# Editing an antibody interface against a PRC-barrel protein

The target was a PRC-barrel domain containing protein from Halosimplex.

Target sequence: MLDDPNWQEYLGVRVRDRGKPVGTVVDFDADRAAFYLEPSPEIDENTWDGLGWGDRADYDRNWEDVDYDRWRDGESDLPVDYDEWPCTLPNARLEESEDGEELRLVSAT

Starting antibody Fv, numbered sequentially along each chain: VH: QVQLVQSGAEVKKPGASVKVSCKAFGYTFTRHFIHWVRQAPGQGLEWVGWILPFIGRTNYAQKFQGRVTMTRDTSISTAYMELSRLRSDDTAVYYCARQDLAYNALDIWGQGTMVTVSS VL: DIQMTQSPSSVSASVGDRVTIACRASESVEYYLNWYQQRPGKAPQLLIYAIKRLQSGVPSRFSGSGSGTDFTLTINSLQPEDFATYYCQQSDSNPWTFGGGTKLEIK

A model of the two together, with the target as the first chain:
């Protein structure tokens, strides 16, 4: 069995890719080996597009009021009915910054 | 309804300890940091620290390090803050508040617990 | 520790006025700048997060702006329920720190 990350230590920690904001770790799916993120409000279009999260305008429209916790818990008044969270990092390698306050995205599928 | 409900007011003598509780309703307790913030009468807000209930990790303001202990009981969705060796300048309202993970904001606040320390 | 400085410490204003409140951080806090409203005798409530994003239920007369170290809360067309104390707060790094507060009083 490959090593699973101890993702719980990363919960609530923000992620950057080459210094650019990506998002904050909110979960990990062991079956997909994927970190789940709430996207950063400062994420730029090139970073978004490079992560494969789909059309940004569709995300903004469909997920504006849906945080991860509400989606995961299946709250009854959600505007979306999706079976997958849209902002993921499958097979990602995350490394702690020197001060331990954030994570760097080193590689992702 | 998402809410945090705190234990009732406390009156303590200097040198004693106080333990304030904060019970969470309507959301997944373990996945959100709980912060403690206090407010002395007529004063501003002062951050005491946080706990992440999922793993029990804590971070305390240096001023309280060694006197504060934050704990939780996930089976009843309750966070606790215990402050020891109380002094009169610990008299304050103590709030618990939930952190939104994505934006690091305190989006839900408890009603506050008045702790009075007097001889 | 990041110091948060608010000005003014108090403001007297009339219903219908426009009010601005300034907040300055001693170092960059990126977008981790929040505003809270505290009515007398009540717990604080989140007003604005991530510099400019309004919390659910907050009227559009409230707005936030700024970047890095310098931030502003603006209340357009002040209403009676807006007389309260306002706090800015950085959540970029531990320890989280609040501004000293700005008390908005009715003239």
């Amino acid at each position: 069995m490959l090593d699973d990350p101890n993702w719980q230590e990363y919960l609530g920690v923000r992620v950057r890719d080459r210094g650019k904001p990506v998002g904050t770790v909110v979960d990990f799916d062991a079956d997909r080996a994927a970190f789940y993120l709430e996207p950063s409000p400062e994420i730029d279009e090139n970073t978004w597009d490079g992560l494969g999260w789909g059309d940004r305008a569709d995300y903004d429209r469909n997920w504006e009021d849906v945080d991860y916790d509400r989606w995961r818990d299946g709250e009854s008044d959600l505007p979306v009915d999706y079976d997958e969270w849209p902002c993921t990092l499958p097979n990602a390698r995350l490394e702690e910054s020197e001060d331990g306050e954030e994570l760097r995205l080193v590689s992702a599928t | 309804q998402v809410q945090l409900v705190q234990s009732g007011a406390e009156v303590k003598k200097p040198g004693a300890s106080v333990k304030v509780s904060c019970k969470a309703f309507g959301y997944t307790f373990t996945r959100h940091f709980i912060h403690w913030v206090r407010q002395a009468p007529g004063q501003g807000l002062e951050w005491v620290g946080w706990i992440l209930p999922f793993i029990g990790r804590t971070n305390y303001a240096q001023k309280f390090q060694g006197r504060v202990t934050m704990t939780r009981d996930t089976s009843i969705s309750t966070a606790y803050m215990e402050l020891s060796r109380l002094r009169s300048d610990d008299t304050a309202v103590y709030y618990c508040a939930r952190q939104d993970l994505a934006y690091n904001a305190l989006d839900i606040w408890g009603q506050g617990t008045m702790v009075t320390v007097s001889s | 520790d990041i110091q948060m400085t608010q000005s003014p410490s108090s403001v007297s204003a009339s219903v219908g006025d426009r009010v601005t409140i300034a907040c300055r951080a001693s170092e960059s806090v990126e977008y981790y700048l929040n505003w809270y409203q505290q009515r007398p005798g009540k717990a604080p409530q989140l007003l604005i997060y991530a510099i400019k994003r309004l919390q659910s239920g907050v009227p559009s007369r409230f707005s936030g702006s700024g970047s890095g170290t310098d931030f502003t809360l603006t209340i357009n067309s002040l209403q009676p329920e807006d007389f309260a104390t306002y706090y800015c707060q950085q959540s970029d790094s531990n320890p989280w720190t609040f501004g000293g507060g700005t008390k908005l009083e009715i003239k």

All structures and outcomes here were computed, and none was tested experimentally.

## Heavy-chain CDR1 and the surrounding loops

Step 1 changed heavy-chain tyrosine 27 to phenylalanine, arginine 31 to glycine and isoleucine 55 to threonine, plus light-chain tyrosine 32 to glutamate. Think of this as a predicted downgrade to binding from the reference, the best design so far, here the start. Neither antibody could be placed reliably on the target, so contacts offered no explanation.

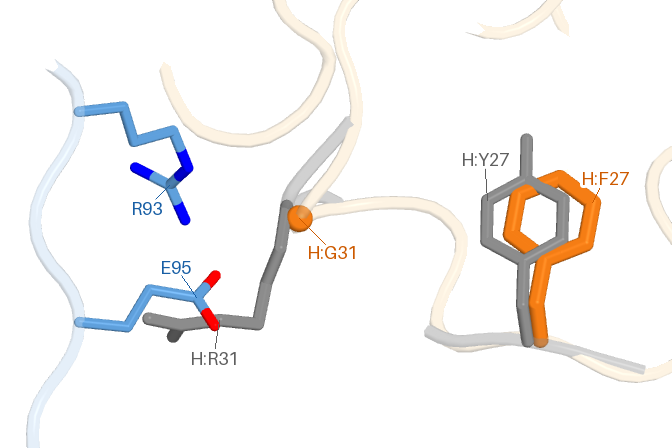
Heavy-chain arginine 31 to glycine and tyrosine 27 to phenylalanine near target Arg93 and Glu95, with the old binder overlaid on the new pose (old side chains gray, new orange, target blue). Each close-up shows one of several predicted models, with close polar atoms joined by dashes; the text goes by what most predictions agree on, which may be fewer bonds.

Step 2 changed heavy-chain threonine 28 to tyrosine, arginine 31 to leucine, phenylalanine 33 to leucine and arginine 57 to histidine. The modelled interaction suffered, again without a dependable pose. Removing positive charges may have been costly against so acidic a target.

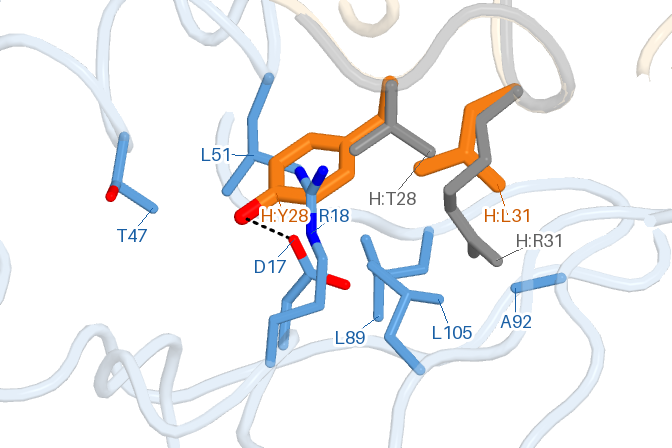
Heavy-chain arginine 31 to leucine and threonine 28 to tyrosine near target Asp17, Arg18 and Leu89, with the old binder overlaid.

Step 3 combined heavy-chain arginine 31 to leucine and phenylalanine 54 to tyrosine with light-chain tyrosine 31 to phenylalanine and aspartate 92 to glutamate. Here was the call: predicted binding was down, and the pose remained uncertain. Every variant so far had lost heavy-chain Arg31, though never in isolation.

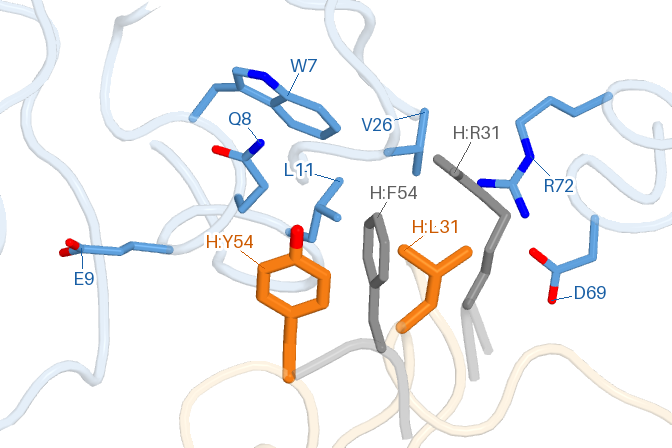
Heavy-chain arginine 31 to leucine and phenylalanine 54 to tyrosine near target Gln8, Val26 and Asp69.

Step 4 changed heavy-chain tyrosine 27 to glycine and leucine 52 to tryptophan, with light-chain glutamate 30 to aspartate and tyrosine 32 to tryptophan. Computed recognition of the target was poorer than in the reference. No trustworthy pose showed whether the bulky rings were responsible.

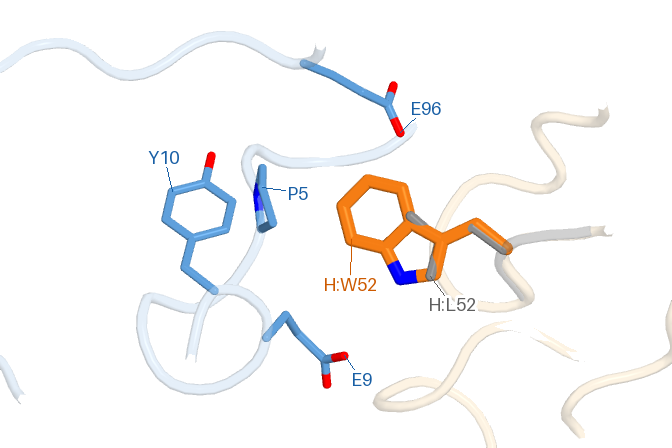
Heavy-chain leucine 52 to tryptophan near target Pro5, Glu9 and Tyr10, with the old binder overlaid.

Step 5 paired heavy-chain phenylalanine 33 to glutamine with light-chain glutamate 30 to glutamine. The predicted effect on binding was negative. An aromatic ring and a charge gave way to neutral amides, and the placement stayed unresolved.

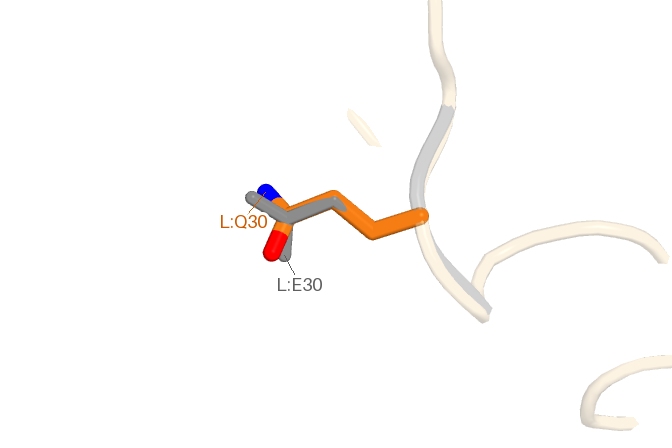
Light-chain glutamate 30 to glutamine, with the old binder overlaid and no target residue near enough to draw.

## Heavy-chain CDR2 and its neighbours

Step 6 changed heavy-chain phenylalanine 54 to leucine and alanine 102 to serine, plus light-chain tyrosine 31 to threonine and aspartate 92 to serine. I read the prediction as a loss for binding, with no reliable contacts to explain it. The start remained the reference.

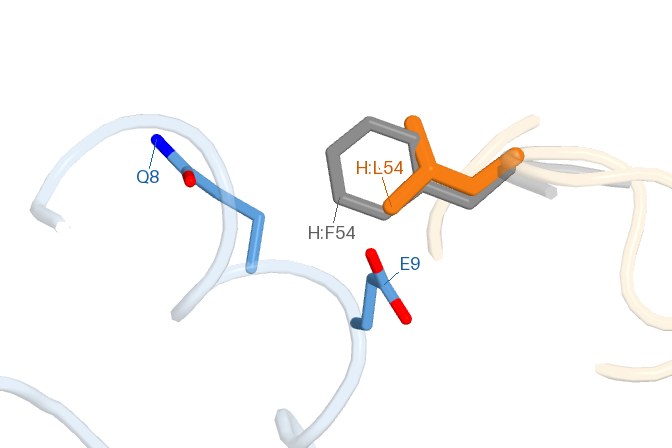
Heavy-chain phenylalanine 54 to leucine near target Gln8 and Glu9, with the old binder overlaid.

Step 7 changed only heavy-chain phenylalanine 54 to valine. Think of it as a large predicted upgrade to binding. A well-defined pose emerged, with Val54 resting against Gln8 in a target helix. A compact, branched side chain probably fitted there better than a ring; tyrosine and leucine, also larger than valine, had appeared only in losing combinations. This variant became the reference.

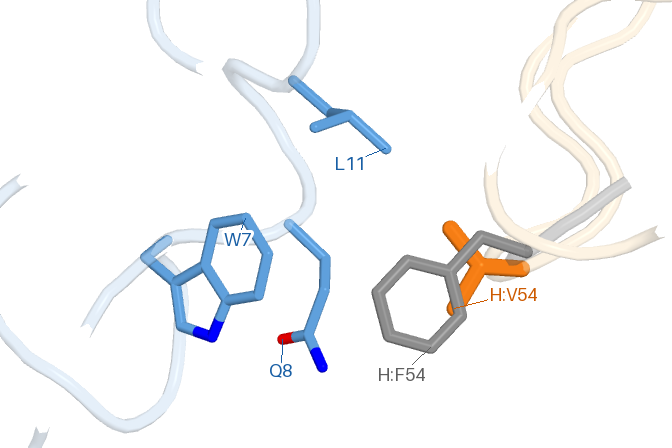
Heavy-chain phenylalanine 54 to valine near target Trp7, Gln8 and Leu11.

Step 8 changed heavy-chain phenylalanine 33 to tyrosine and aspartate 100 to histidine. The modelled interaction benefited. Heavy-chain Phe33 had only grazed target Leu11 and Gly12, whereas tyrosine hydrogen-bonded to the Leu11 backbone. Heavy-chain Asp100 had sat near the likewise negative target Asp67, while histidine lay against target Asp69 and Arg70.

Elsewhere, heavy-chain His32 gained packing and a hydrogen bond with target Asp73, and heavy-chain Arg98 formed a salt bridge with target Glu75. Either the added hydroxyl or the relief of repulsion could have helped, and both edits were carried forward.

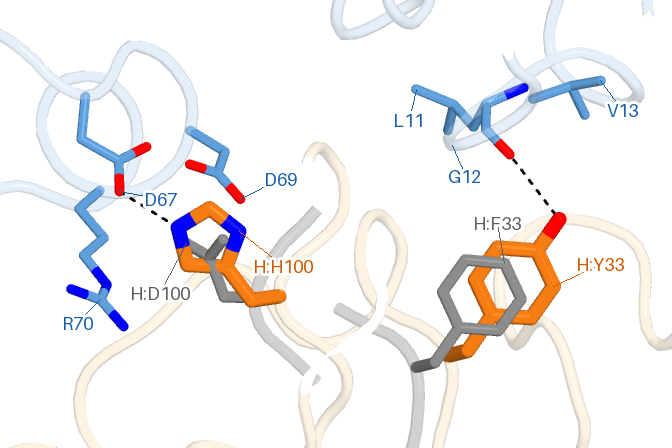
Heavy-chain aspartate 100 to histidine and phenylalanine 33 to tyrosine near target Leu11, Asp67, Asp69 and Arg70.

Step 9 changed heavy-chain arginine 57 to histidine. The call was that predicted binding fell sharply. Arginine had lain along target Glu9 and formed a salt bridge with it, and the variant had no settled pose. Histidine, shorter and mostly uncharged, probably could not replace that pairing.

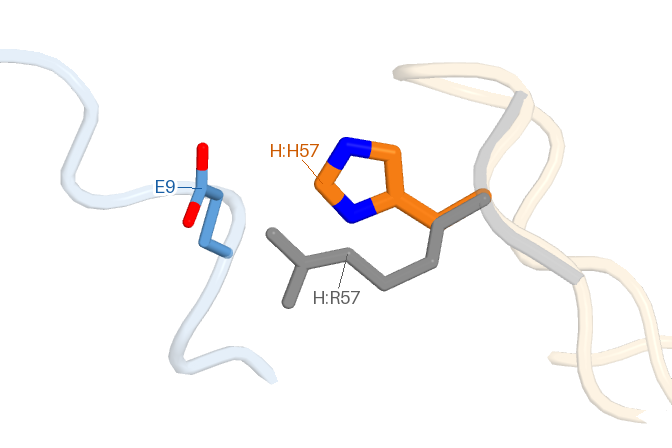
Heavy-chain arginine 57 to histidine near target Glu9, overlaid on the reference pose.

Step 10 changed heavy-chain valine 54 to alanine, isoleucine 55 to threonine and glutamine 99 to leucine, plus light-chain arginine 53 to tyrosine. Predicted recognition was far poorer than in the reference, and the pose became uncertain. Heavy-chain Val54 had touched target Gln8, and heavy-chain Ile55 both Gln8 and Glu9. Heavy-chain Gln99 had lacked a lasting contact, and light-chain Arg53 had merely brushed target Pro41, so reduced packing against the helix seemed the likelier cause.

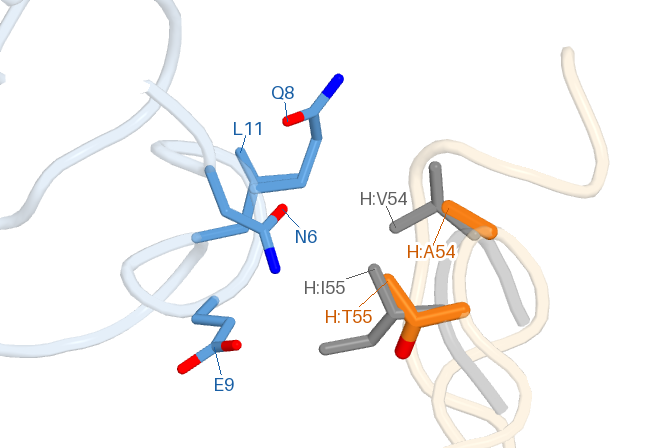
Heavy-chain isoleucine 55 to threonine and valine 54 to alanine near target Gln8 and Glu9, overlaid on the reference pose.

## In and around heavy-chain CDR3

Step 11 changed heavy-chain tyrosine 33 to phenylalanine and leucine 101 to isoleucine. The computed effect on binding was negative. Phenylalanine touched target Gly12 but lacked tyrosine's hydrogen bond to target Leu11. Isoleucine kept leucine's packing against target Leu11, Gly12 and Val26, but lost the contact and backbone hydrogen bond with target Asp69.

The pose shifted as well. Light-chain Tyr32 gained a hydrogen bond to target Arg14, while heavy-chain His32 and Val54 parted from target Asp73 and Gln8, respectively. Even conservative edits could rearrange distant contacts.

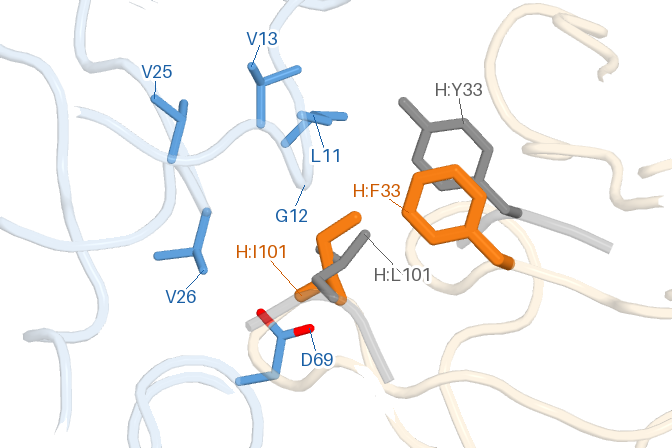
Heavy-chain leucine 101 to isoleucine and tyrosine 33 to phenylalanine near target Leu11, Gly12, Val26 and Asp69.

Step 12 paired heavy-chain tyrosine 103 to phenylalanine with light-chain tyrosine 32 to valine. The predicted interaction suffered badly, leaving no reliable pose. Heavy-chain Tyr103 had leaned on target Pro41, and light-chain Tyr32 on target Arg14. Aromatic faces suit both proline and arginine, but the lost hydroxyl and the lost ring could not be judged separately.

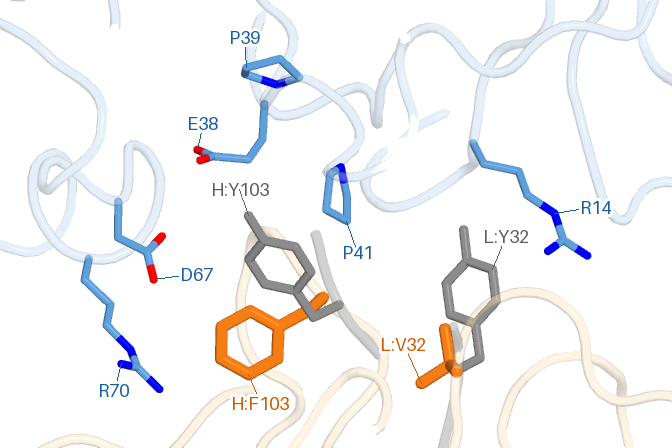
Heavy-chain tyrosine 103 to phenylalanine and light-chain tyrosine 32 to valine near target Arg14, Glu38 and Pro41, overlaid on the reference pose.

Step 13 changed heavy-chain leucine 101 to methionine. As I saw it, this was a predicted loss for binding. Leucine had nestled against target Leu11, Gly12, Val26 and Asp69; methionine only skimmed them and lost the backbone hydrogen bond. Heavy-chain His32 switched from target Asp73 to Asp69, light-chain Tyr31 gained a hydrogen bond to target Ser40, and heavy-chain Arg98 lost its bridge to target Glu75. Together with the isoleucine result, this suggested that leucine's shape mattered beyond its hydrophobicity.

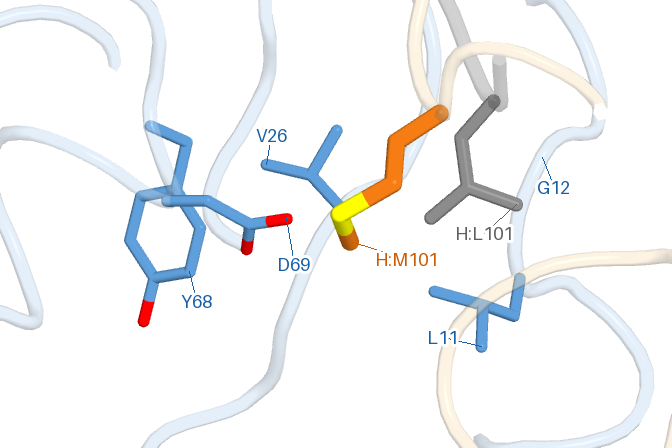
Heavy-chain leucine 101 to methionine near target Leu11, Gly12, Val26 and Asp69.

Step 14 changed heavy-chain arginine 31 to serine, isoleucine 55 to threonine and leucine 101 to isoleucine, plus light-chain arginine 53 to tyrosine. Think of these as a steep predicted downgrade to binding, with no dependable pose. Heavy-chain Arg31 had formed a salt bridge with target Asp27 while lying against the like-charged target Arg72. Its removal may have compounded disturbed packing at heavy-chain positions 55 and 101, though no single edit could be blamed.

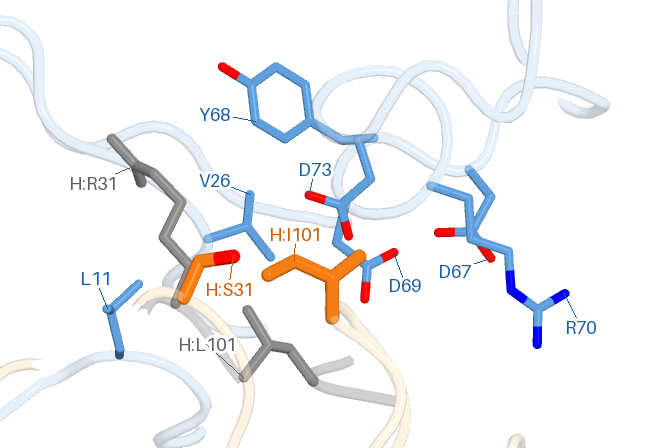
Heavy-chain leucine 101 to isoleucine and arginine 31 to serine near target Leu11, Val26 and Asp69, overlaid on the reference pose.

Step 15 changed heavy-chain arginine 98 to leucine. The modelled interaction was essentially unaffected, and the edit was not kept. Arginine had made salt bridges with target Asp73 and Glu75, whereas leucine found no lasting partner. Repulsion from nearby target Arg70 may have offset the value of those bridges.

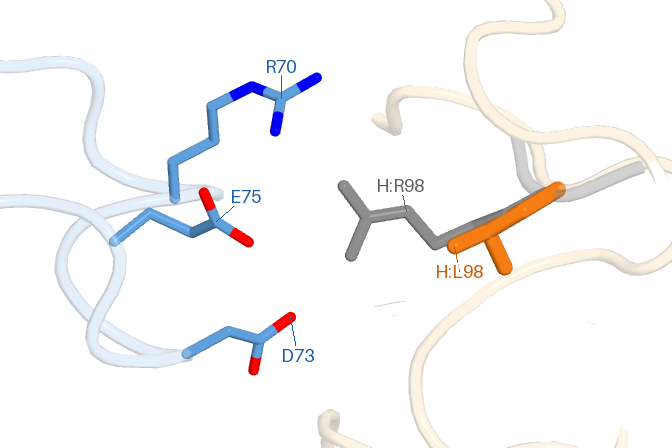
Heavy-chain arginine 98 to leucine near target Arg70, Asp73 and Glu75.

Step 16 changed heavy-chain isoleucine 55 to glutamine. Here was the call: expected binding was far down. Isoleucine had covered target Gln8 and Glu9, and the variant could not be placed with confidence. As the threonine variants had hinted, this position seemed to need a nonpolar side chain, perhaps to meet the carbon stems of those polar residues.

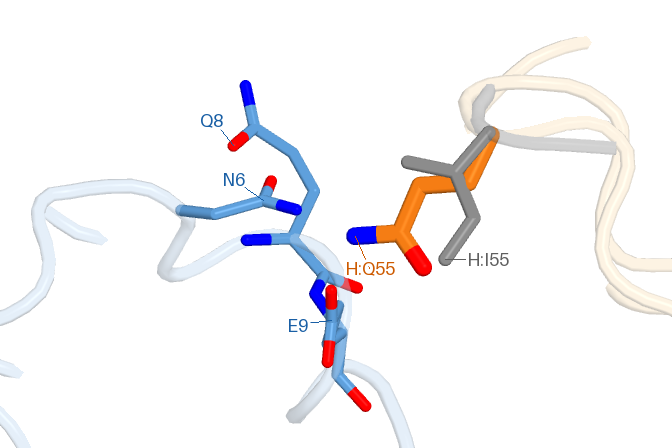
Heavy-chain isoleucine 55 to glutamine near target Asn6, Gln8 and Glu9, overlaid on the reference pose.

Step 17 changed heavy-chain alanine 102 to tyrosine. Predicted recognition was far poorer than in the reference, still the design from step 8. Alanine's methyl group had fitted against target Glu38, and with tyrosine the pose became unreliable. There was probably too little room for a ring.

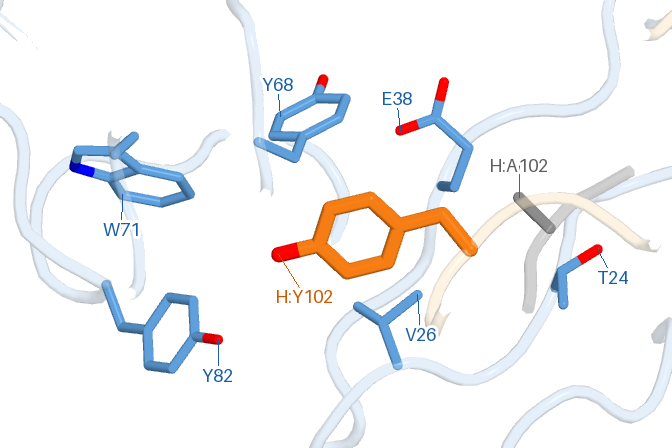
Heavy-chain alanine 102 to tyrosine near target Thr24, Val26, Glu38 and Tyr68.

Step 18 changed heavy-chain tyrosine 27 to glutamate, histidine 100 to methionine and aspartate 107 to isoleucine, plus light-chain serine 91 to glycine. The predicted effect on binding was positive, and all four edits were kept. Yet heavy-chain position 27 gave up its packing against target Asp73, and heavy-chain position 107 its salt bridge with target Arg70. Methionine only grazed target Asp67, whereas histidine had rested on target Asp69 and Arg70. Light-chain position 91 made no consistent contact before or after.

Those local changes did not explain the gain, which may have come from the loop resettling. Heavy-chain Arg98 traded target Glu75 for Asp69, heavy-chain Ala102 reached target Thr24, and heavy-chain Tyr103 hydrogen-bonded to target Glu38, although heavy-chain His32 let go of target Asp73.

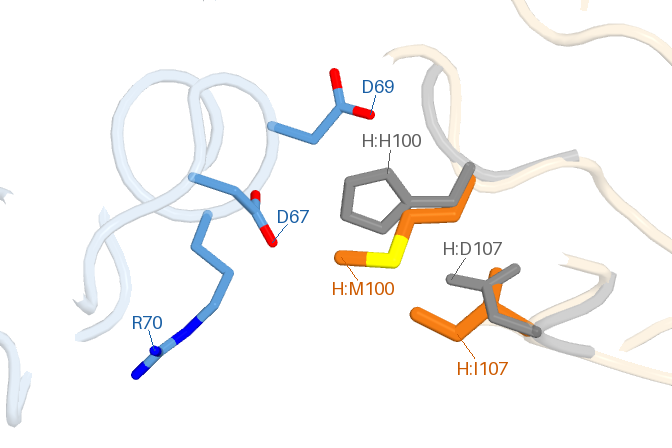
Heavy-chain histidine 100 to methionine and aspartate 107 to isoleucine near target Asp67, Asp69 and Arg70.

## The whole interface

The design from step 18 was the best overall, with a confidently modelled interface and far better predicted binding than the start. It carried heavy-chain Glu27, Tyr33, Val54, Met100 and Ile107, and light-chain Gly91.

Its sequence: VH: QVQLVQSGAEVKKPGASVKVSCKAFGETFTRHYIHWVRQAPGQGLEWVGWILPVIGRTNYAQKFQGRVTMTRDTSISTAYMELSRLRSDDTAVYYCARQMLAYNALIIWGQGTMVTVSS VL: DIQMTQSPSSVSASVGDRVTIACRASESVEYYLNWYQQRPGKAPQLLIYAIKRLQSGVPSRFSGSGSGTDFTLTINSLQPEDFATYYCQQGDSNPWTFGGGTKLEIK

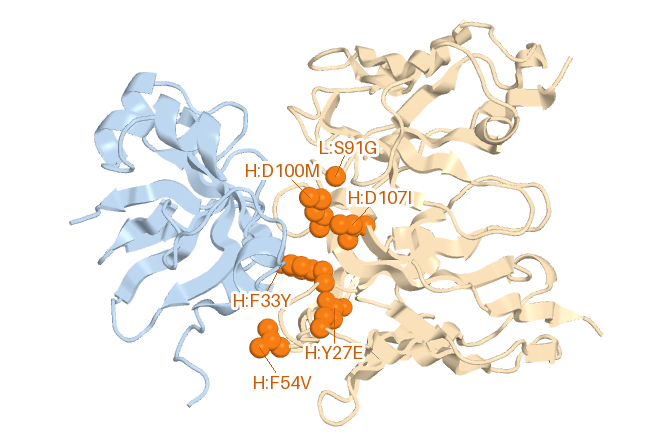
The final complex, with the target pale blue, the binder pale orange and side chains that differ from the start as orange spheres.

Against the target helix bearing Gln8 and Glu9, the predictions favored compact heavy-chain Val54, nonpolar Ile55 and positively charged Arg57. Around target Leu11, Gly12 and Val26, they favored heavy-chain Leu101 for its shape and Tyr33 for its hydrogen bond to the target backbone, supported by heavy-chain Leu52. Near target Glu38, they favored a small heavy-chain Ala102 beside an aromatic, hydrogen-bonding Tyr103. An uncharged residue at heavy-chain position 100 also appeared preferable near target Asp67, though it was never changed alone.

The remaining contacts had less direct support. Heavy-chain Arg31 and Arg98 paired with target Asp69, although Arg98 had earlier been replaceable. Acidic light-chain Glu30 and Asp92 paired with target Arg14, with Glu30 also reaching target Arg16. Light-chain Tyr32 lay against target Arg14, and light-chain Tyr31 against target Pro41 and Glu42.

On the heavy chain, the predictions argued against rings at positions 54 and 102, polar side chains at 55, loss of charge at 57 and substitutes for leucine at 101, even similar ones.